# Substitutions in a minibinder against a bacterial YlxP-like protein

The target is a bacterial YlxP-like protein.

Target sequence: MIVSAEIDGMIHGAQSLKEKRAVLRRVQSRIQNEFNVSVSEIDHQNLWQRTKIGVVTISYDYKKAEQTIQKVLHFIDSFPGFERMDTFLERL

Starting binder: HRQPSLPMLKFLAKAYGDKIIEFTNQLAAIPPSEAGSPEGKKYQAMLEYLIEKTKETLARIRAQIAAQ

Co-folded model of the target and the binder:
Amino acid sequence: MIVSAEIDGMIHGAQSLKEKRAVLRRVQSRIQNEFNVSVSEIDHQNLWQRTKIGVVTISYDYKKAEQTIQKVLHFIDSFPGFERMDTFLERL
Amino acid sequence: HRQPSLPMLKFLAKAYGDKIIEFTNQLAAIPPSEAGSPEGKKYQAMLEYLIEKTKETLARIRAQIAAQ
């Protein structure tokens, strides 16, 4: 089963691309290290406080794939300075 | 129903391509001593299924990108 998330986010308080990218690097590194997923910023790379993150996991176990994506979303929701906005999930 | 954005489609295409390579390498790395066991055959079948499913999905994604 393949589960993907297209995640719009806001990084409040960032006053430069450098500050934004530092936050994103921490978020993405934590996600990559803790979960079996592919993750990347896929849009808004030149905006200070906006981002769009793509996340995808592929698993033979449907329940595991779903749980992994939900755990990633819960982690993002708990990360200081990052606000998750519109999120589009697709299950294949 | 909502469709993935073009940036999302391009991300997925790269991620699926990378995963096909990863699964293929895992398949090739199964030791011969394990490949003959019931557990090894099940693992091989799982990897082959994942490769096939991921390739099918990648083809759909590439068609969606091309339709832009």
């Amino acid at each position: 089963m393949i589960v993907s998330a297209e995640i719009d986010g806001m990084i409040h308080g960032a006053q430069s691309l450098k500050e934004k990218r530092a936050v994103l690097r921490r978020v993405q590194s934590r996600i990559q290290n803790e979960f079996n997923v592919s993750v990347s910023e896929i849009d808004h790379q030149n905006l200070w406080q906006r981002t769009k993150i793509g996340v995808v996991t592929i698993s033979y176990d449907y329940k595991k794939a779903e749980q992994t994506i939900q755990k990633v979303l819960h982690f993002i929701d708990s990360f200081p300075g990052f606000e998750r906005m519109d999120t589009f999930l697709e299950r294949l | 129903h909502r469709q993935p954005s073009l940036p999302m489609l391009k991300f997925l295409a790269k991620a699926y391509g990378d995963k096909i390579i990863e699964f293929t390498n895992q398949l090739a790395a199964i030791p011969p001593s394990e490949a003959g066991s019931p557990e090894g055959k099940k693992y091989q079948a799982m990897l082959e299924y994942l490769i096939e499913k991921t390739k099918e999905t990648l083809a759909r994604i590439r068609a969606q990108i091309a339709a832009q």

Every structure here is model-generated, and every effect on binding is predicted from those structures rather than measured.

## 1. Proline 4 to lysine

Pro4, in the binder's N-terminal loop, rests against target Phe88. In silico, the lysine variant's affinity falls far below that of the start, which remains the working design. Lys4 trades Phe88 for a salt bridge with target Glu90, while binder Ser5 loses its backbone hydrogen bond to target Glu6 and binder Met8 leaves target Ala5. Proline's rigidity probably helps hold this loop in register.

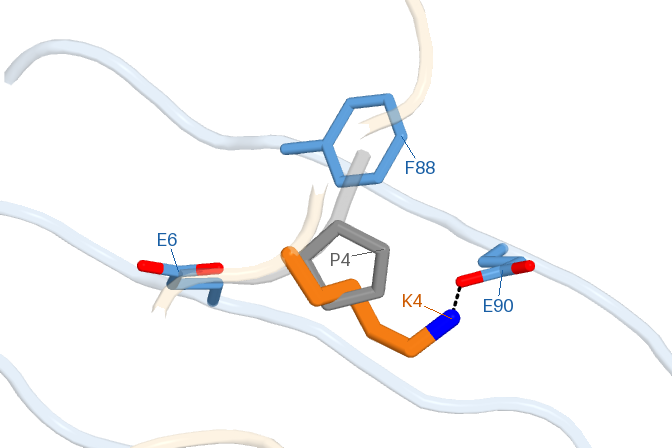
Proline 4 to lysine, with the old side chain gray, the new one orange, and target Glu6, Phe88 and Glu90 blue. Here and below, any dashes link polar atoms that lie close in one sampled model; only those that persist from model to model count as bonds in the text.

## 2. Asparagine 25 to glutamate, glutamate 39 to alanine

Neither binder residue, Asn25 in helix 1 or Glu39 in helix 3, keeps contact with the target. If we introduce both substitutions, we see tighter predicted binding, and this becomes the working design. The new residues make no lasting contact either, so the interface does not explain the gain, and neither can be credited alone.

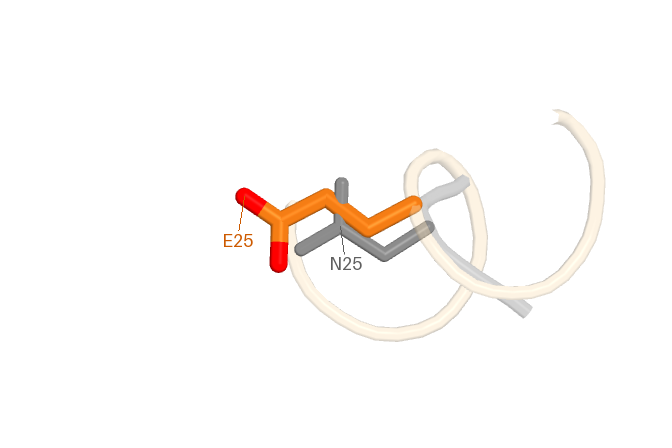
Asparagine 25 to glutamate, with no target residue near enough to draw.

## 3. Proline 7 to phenylalanine

Binder Pro7, early in helix 1, lies against target Ile42 and Asp43. Per the model, phenylalanine probably impairs recognition severely, and we keep proline. The candidate cannot be placed reliably on the target. The site may favor proline's compact ring or the backbone shape it imposes.

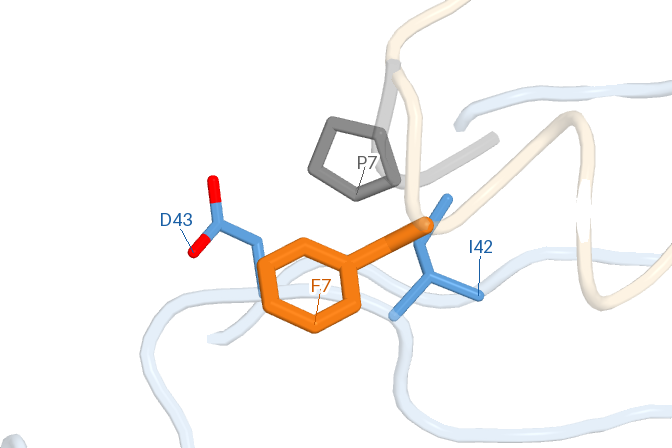
Proline 7 to phenylalanine, beside target Ile42 and Asp43.

## 4. Proline 7 to leucine, phenylalanine 23 to leucine

Binder Pro7 touches target Ile42 and Asp43, and Phe23, further along the same helix, meets target Ile58. When we examine predicted binding, the result is a large loss relative to the working design. Leu7 keeps only Asp43, and Leu23 disengages. Binder Pro4 gains target Glu90, but binder Arg2 loses its salt bridge to target Asp86 and binder Tyr16 leaves target Val56. Either substitution could be unseating the helix.

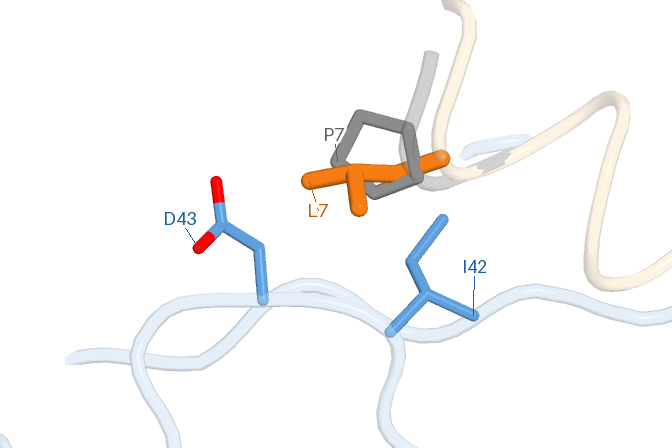
Proline 7 to leucine, beside target Ile42 and Asp43.

## 5. Methionine 8 to aspartate, phenylalanine 23 to methionine

Binder Met8 nestles among target Ala5, Glu6, Ile42 and Gly54, while binder Phe23 touches target Ile58. Computed affinity declines steeply, and the pair is set aside. No trustworthy pose emerges. Forcing a carboxylate into a largely nonpolar site beside Glu6 is a plausible cause, although Met23 may contribute.

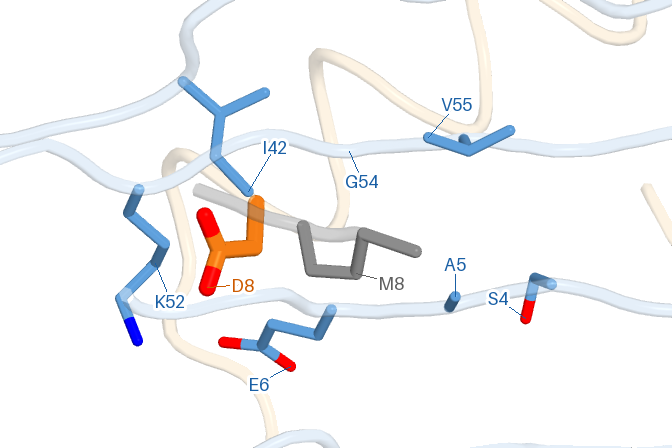
Methionine 8 to aspartate, laid onto the earlier design's pose, near target Ala5, Glu6, Ile42 and Gly54.

## 6. Lysine 14 to aspartate

Lys14, in binder helix 1, has no persistent partner on the target. With aspartate there, we see much looser predicted binding, so lysine stays. Asp14 has no partner either, and the only change is that binder Thr57 reaches target Leu92. The contacts do not explain the loss; charge reversal or aspartate's poor helix propensity might.

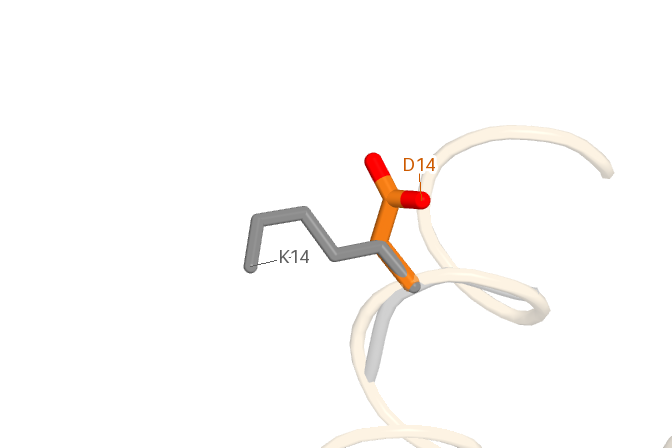
Lysine 14 to aspartate, with no target residue near enough to draw.

## 7. Tyrosine 16 to phenylalanine

Tyr16, in binder helix 1, covers target Ile2, Val56 and Ile58. Per the model, phenylalanine probably enhances recognition, and it joins the working design. Phe16 keeps those partners and adds target Leu92, which binder Leu12 now reaches too. The patch is aliphatic, so a ring without the polar hydroxyl likely settles into it more comfortably.

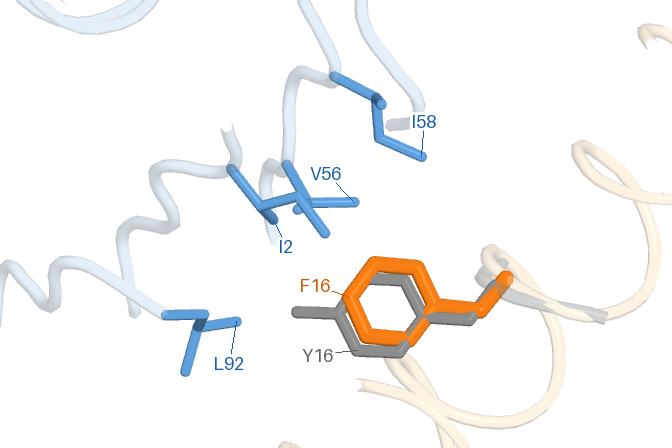
Tyrosine 16 to phenylalanine, among target Ile2, Val56, Ile58 and Leu92.

## 8. Arginine 2 to lysine, methionine 8 to arginine

Arg2, in the binder's loop, leans on target Phe88, and binder Met8 contacts target Glu6, Ile42 and Gly54. Examining predicted binding, we find a large loss and keep neither substitution.

Lys2 retains Phe88. Arg8 leaves Ile42 and Gly54, touches Phe88, hydrogen bonds to target Ser4 and forms salt bridges with target Glu6 and Glu90. Meanwhile binder Pro4 loses Phe88, and binder Ser5 its hydrogen bonds to Glu6. The new ion pairs apparently cannot repay the lost packing and loop contacts.

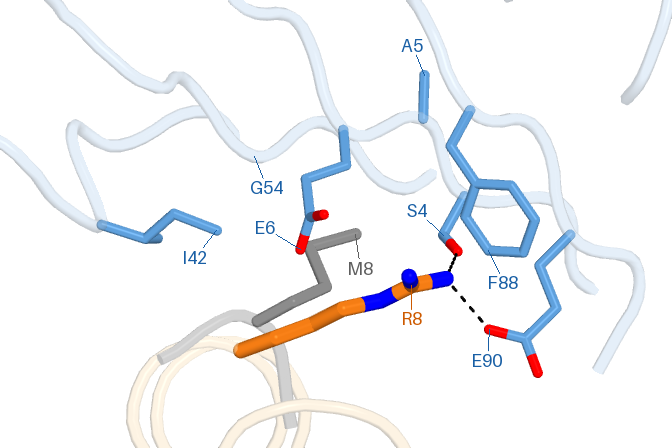
Methionine 8 to arginine, with target Ser4, Glu6, Ile42, Phe88 and Glu90.

## 9. Arginine 2 to lysine

Here binder Arg2, which lies against target Phe88, changes alone. In silico, affinity is on par with the working design, which keeps arginine. Lys2 makes the same contact, presumably through its similar aliphatic stem. That points to Arg8 as the source of the previous candidate's loss.

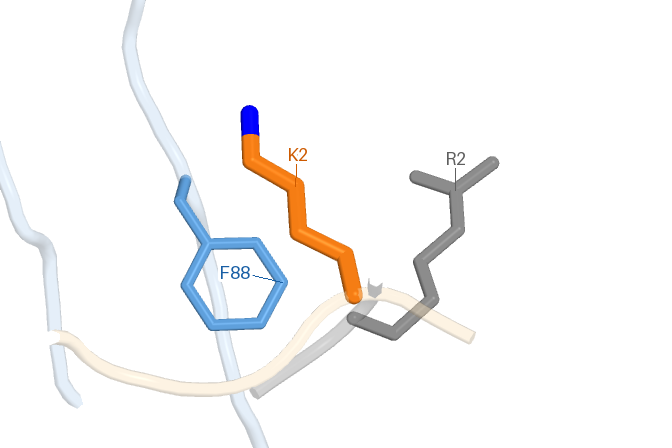
Arginine 2 to lysine, beside target Phe88.

## 10. Lysine 53 to aspartate

Lys53, in binder helix 3, only grazes target Met1, Ile2 and Leu92. If we introduce aspartate, predicted binding holds steady, and the working design is unchanged. Asp53 and binder Tyr49 both hydrogen bond to the backbone of Met1. Such bonds may do little more than replace those made with water.

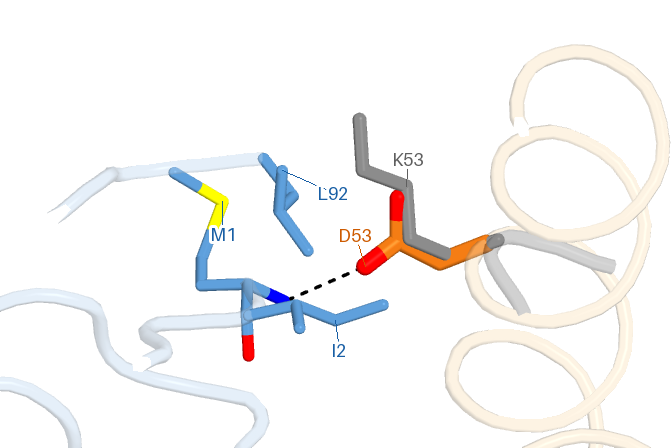
Lysine 53 to aspartate, near target Met1, Ile2 and Leu92.

## 11. Leucine 50 to tyrosine

Leu50, in binder helix 3, sits against Tyr60 in a target loop. The model suggests that tyrosine probably impairs recognition, so leucine stays. Tyr50 spreads over target Ile58, Ser59 and Tyr60 and hydrogen bonds to the Tyr60 backbone. However, binder Phe16 loses Ile58, and binder Arg2 approaches the like-charged target Lys52. The larger ring may be competing with Phe16 for the same surface.

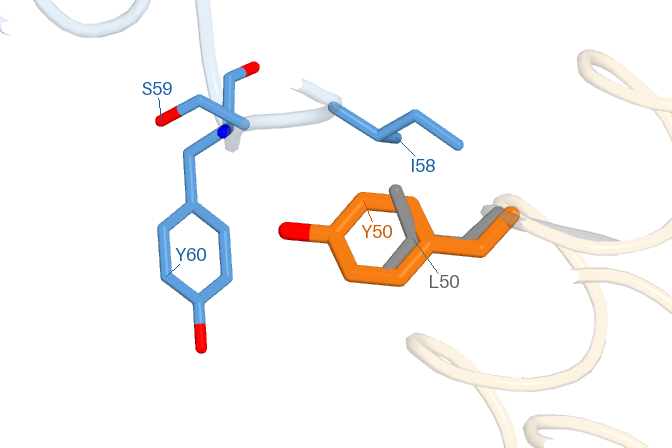
Leucine 50 to tyrosine, beside target Ile58, Ser59 and Tyr60.

## 12. Arginine 2 to alanine, tyrosine 49 to methionine

Binder Arg2 touches target Phe88, and Tyr49, in binder helix 3, touches target Tyr60. For predicted binding, the result is parity with the working design, and neither is adopted. Ala2 only brushes Phe88, while Met49 maintains the Tyr60 contact. Unless their effects cancel, neither original side chain seems essential.

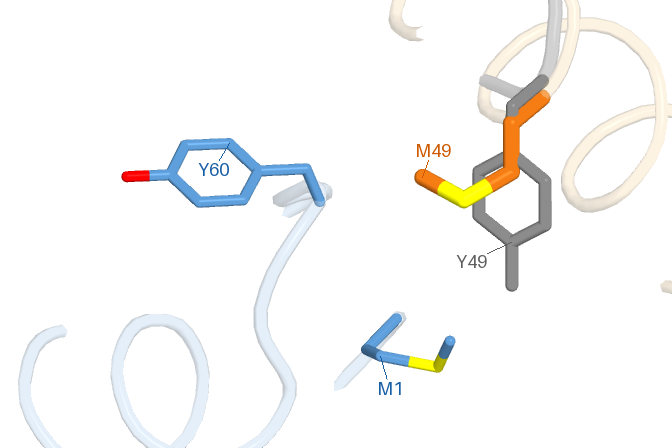
Tyrosine 49 to methionine, near target Met1 and Tyr60.

## 13. Proline 4 to arginine, tyrosine 49 to aspartate

Binder Pro4 now rests on target Phe88 and Glu90, and binder Tyr49 on target Tyr60. Computed affinity declines relative to the working design, which stands. Arg4 forms a salt bridge with Glu90 but leaves Phe88, and Asp49 disengages. Binder Arg2 pairs with target Glu6 while nearing target Lys52, and binder Ser5 loses its backbone hydrogen bond to Glu6. This resembles the loop disturbance seen with Lys4, though Asp49 may share responsibility.

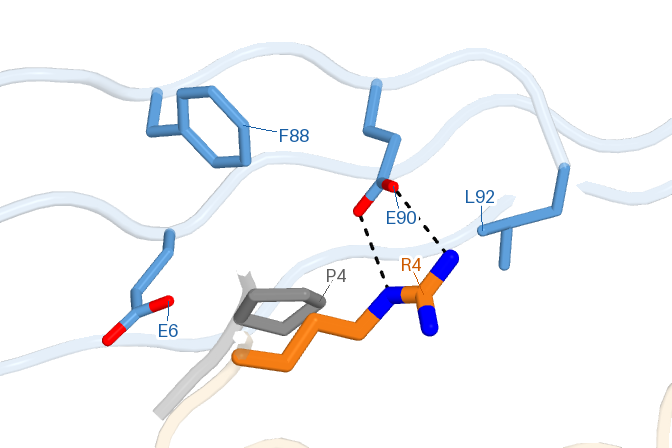
Proline 4 to arginine, with target Glu6, Phe88, Glu90 and Leu92.

## 14. Phenylalanine 11 to valine, methionine 46 to glutamine

Phe11, in binder helix 1, lies across the target's strands, touching Ser38, Val39, Ser40, Ile42, Gly54, Val55 and Val56. Met46, in binder helix 3, meets target Tyr60. With both substitutions, we see far looser predicted binding and keep neither. The model finds no convincing placement. Gly54, lacking a side chain, probably leaves a hollow that a ring fills and valine cannot, but the effect of Gln46 is not separated.

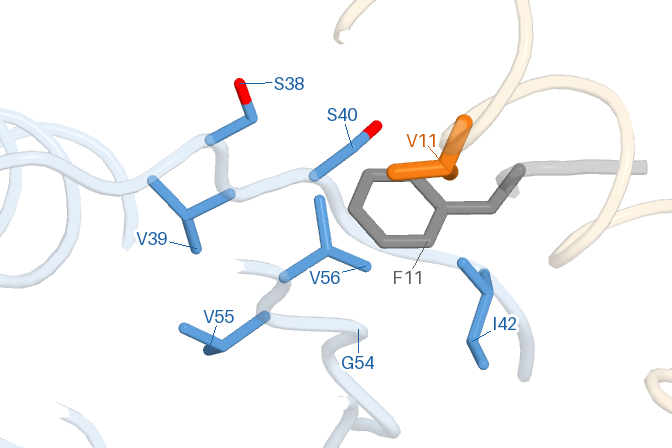
Phenylalanine 11 to valine, over target Ser38, Ser40, Ile42, Gly54 and Val56.

## 15. Arginine 2 to glutamine, phenylalanine 11 to leucine

Binder Arg2 contacts target Phe88, and binder Phe11 covers the strands around target Gly54. Per the model, this pair probably damages recognition badly, and it is dropped. Again the binding geometry is uncertain. Since position 2 has tolerated lysine and alanine, Leu11 is the likelier cause, suggesting that the site needs a broad, flat ring as well as hydrophobicity.

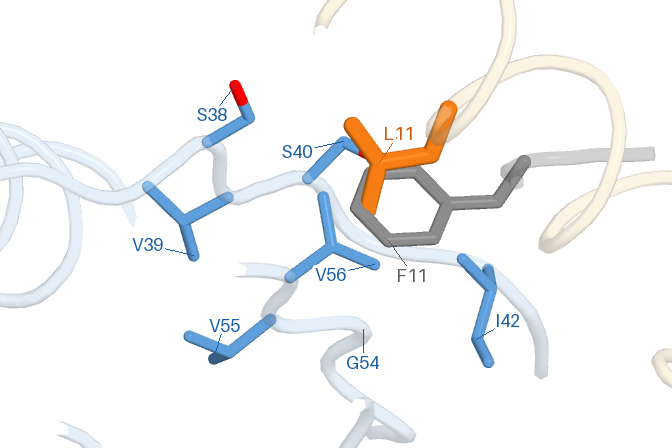
Phenylalanine 11 to leucine, over target Ser38, Ser40, Ile42, Gly54 and Val56.

## 16. Tyrosine 49 to arginine

Binder Tyr49 lies against target Tyr60. When we examine the arginine variant, predicted binding matches the working design, so tyrosine stays. Arg49 shifts to target Met1, while binder Lys53 touches target Ile2 and hydrogen bonds to the backbone of target Leu92. This part of the interface seems able to exchange contacts at little cost.

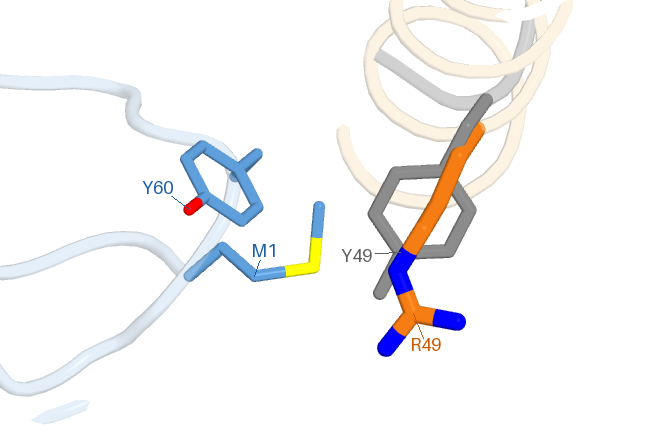
Tyrosine 49 to arginine, near target Met1 and Tyr60.

## 17. Alanine 15 to phenylalanine, methionine 46 to valine

Ala15, in binder helix 1, just skims target Ser38 and Val56, and binder Met46 touches target Tyr60. In silico, affinity drops sharply, and the working design stands. Phe15 engages target Ser38, Val56 and Ile58, and Val46 keeps Tyr60, but binder Phe16 loses Val56 and Ile58. The added ring probably displaces its neighbor, although Val46 is not tested alone.

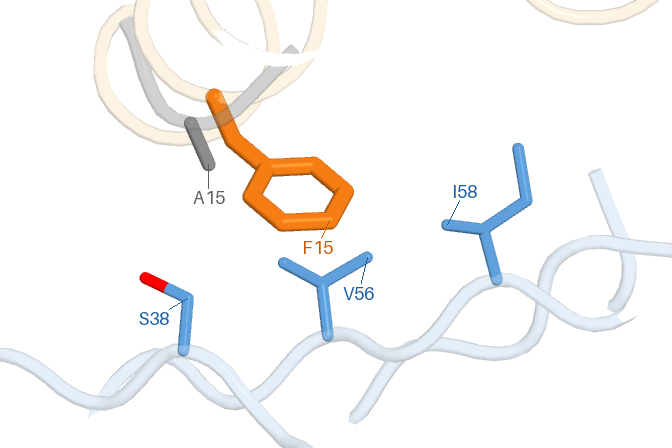
Alanine 15 to phenylalanine, beside target Ser38, Val56 and Ile58.

## 18. Proline 7 to tryptophan, tyrosine 49 to leucine

Binder Pro7 meets target Ile42 and Asp43, and binder Tyr49 meets target Tyr60. If we introduce both substitutions, we see looser predicted binding, and neither is carried forward. Trp7 keeps only Ile42, and Leu49 moves to target Met1. Binder Pro4 loses target Phe88, and binder Ser5 its hydrogen bonds to target Glu6. Replacing proline likely disturbs the adjoining loop. Bulk alone seems an incomplete explanation, since the candidates with phenylalanine or leucine here lose more.

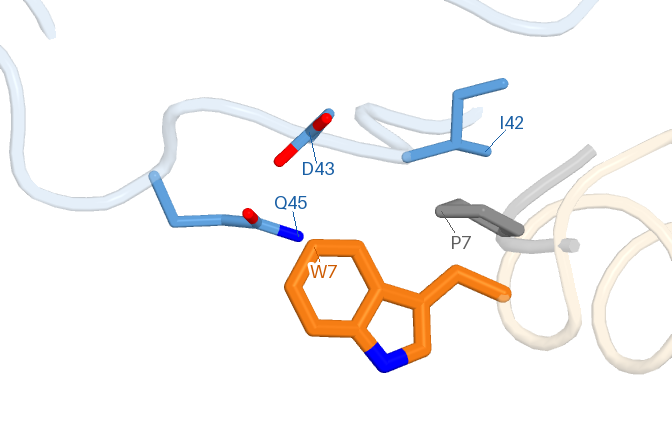
Proline 7 to tryptophan, near target Ile42, Asp43 and Gln45.

## 19. Arginine 2 to isoleucine, leucine 12 to isoleucine

Binder Arg2 touches target Phe88, and Leu12, in binder helix 1, spans target Val56 and Leu92. Per the model, the pair probably impairs recognition greatly, and it is set aside. Binder Ile2 scarcely reaches Phe88, which binder His1 now contacts. Binder Ile12 holds only Leu92, and binder Phe16 loses that residue. Given the tolerance of position 2, the likelier problem is that a β-branched side chain fits poorly at position 12.

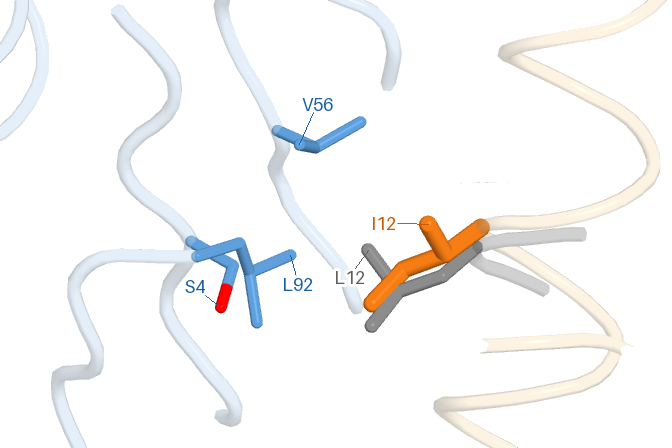
Leucine 12 to isoleucine, near target Ser4, Val56 and Leu92.

## The resulting design

The best design carries asparagine 25 to glutamate, glutamate 39 to alanine and tyrosine 16 to phenylalanine. Its predicted binding is far better than that of the start, and its interface is modelled with confidence.

Final binder: HRQPSLPMLKFLAKAFGDKIIEFTEQLAAIPPSEAGSPAGKKYQAMLEYLIEKTKETLARIRAQIAAQ

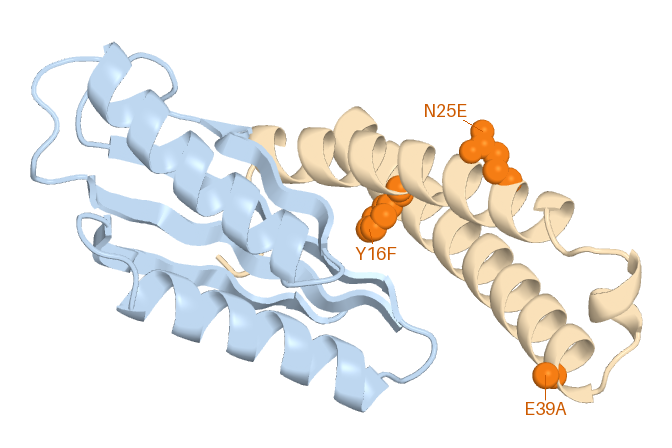
The final complex, with the target pale blue, the binder pale orange, and side chains that differ from the start as orange spheres.

## What this target wants from a binder

The predictions favor a helix that lays well-fitted nonpolar side chains across the target's strands. Binder Phe11 appears to be the anchor, with its flat ring over target Gly54 and the flexible Met8 alongside. Binder Leu12 and Phe16 share the aliphatic patch of target Ile2, Val56, Ile58 and Leu92, where phenylalanine is preferred to tyrosine, and binder Lys19 and Phe23 add cover on Ile58. Much of the evidence for these positions comes from paired substitutions, so their individual roles remain inferences.

Near the binder's N-terminus, the predictions favor prolines at positions 4 and 7, with Ser5 hydrogen bonded to target Glu6. In helix 3, binder Met46 and Leu50 supply nonpolar contact with target Tyr60. Binder positions 2, 49 and 53 accept some variety without gain. Lys14 and the pair Glu25 and Ala39 are also favored in the binder, for reasons the contacts do not reveal.

The changes to avoid, on these predictions, are charge at binder position 8, smaller aliphatic residues at 11, β-branching at 12, and rings at 15 or 50 that compete with Phe16. New salt bridges and hydrogen bonds bring no predicted gain in these candidates, and are a poor trade when they cost the existing packing or the loop's hold on target Glu6.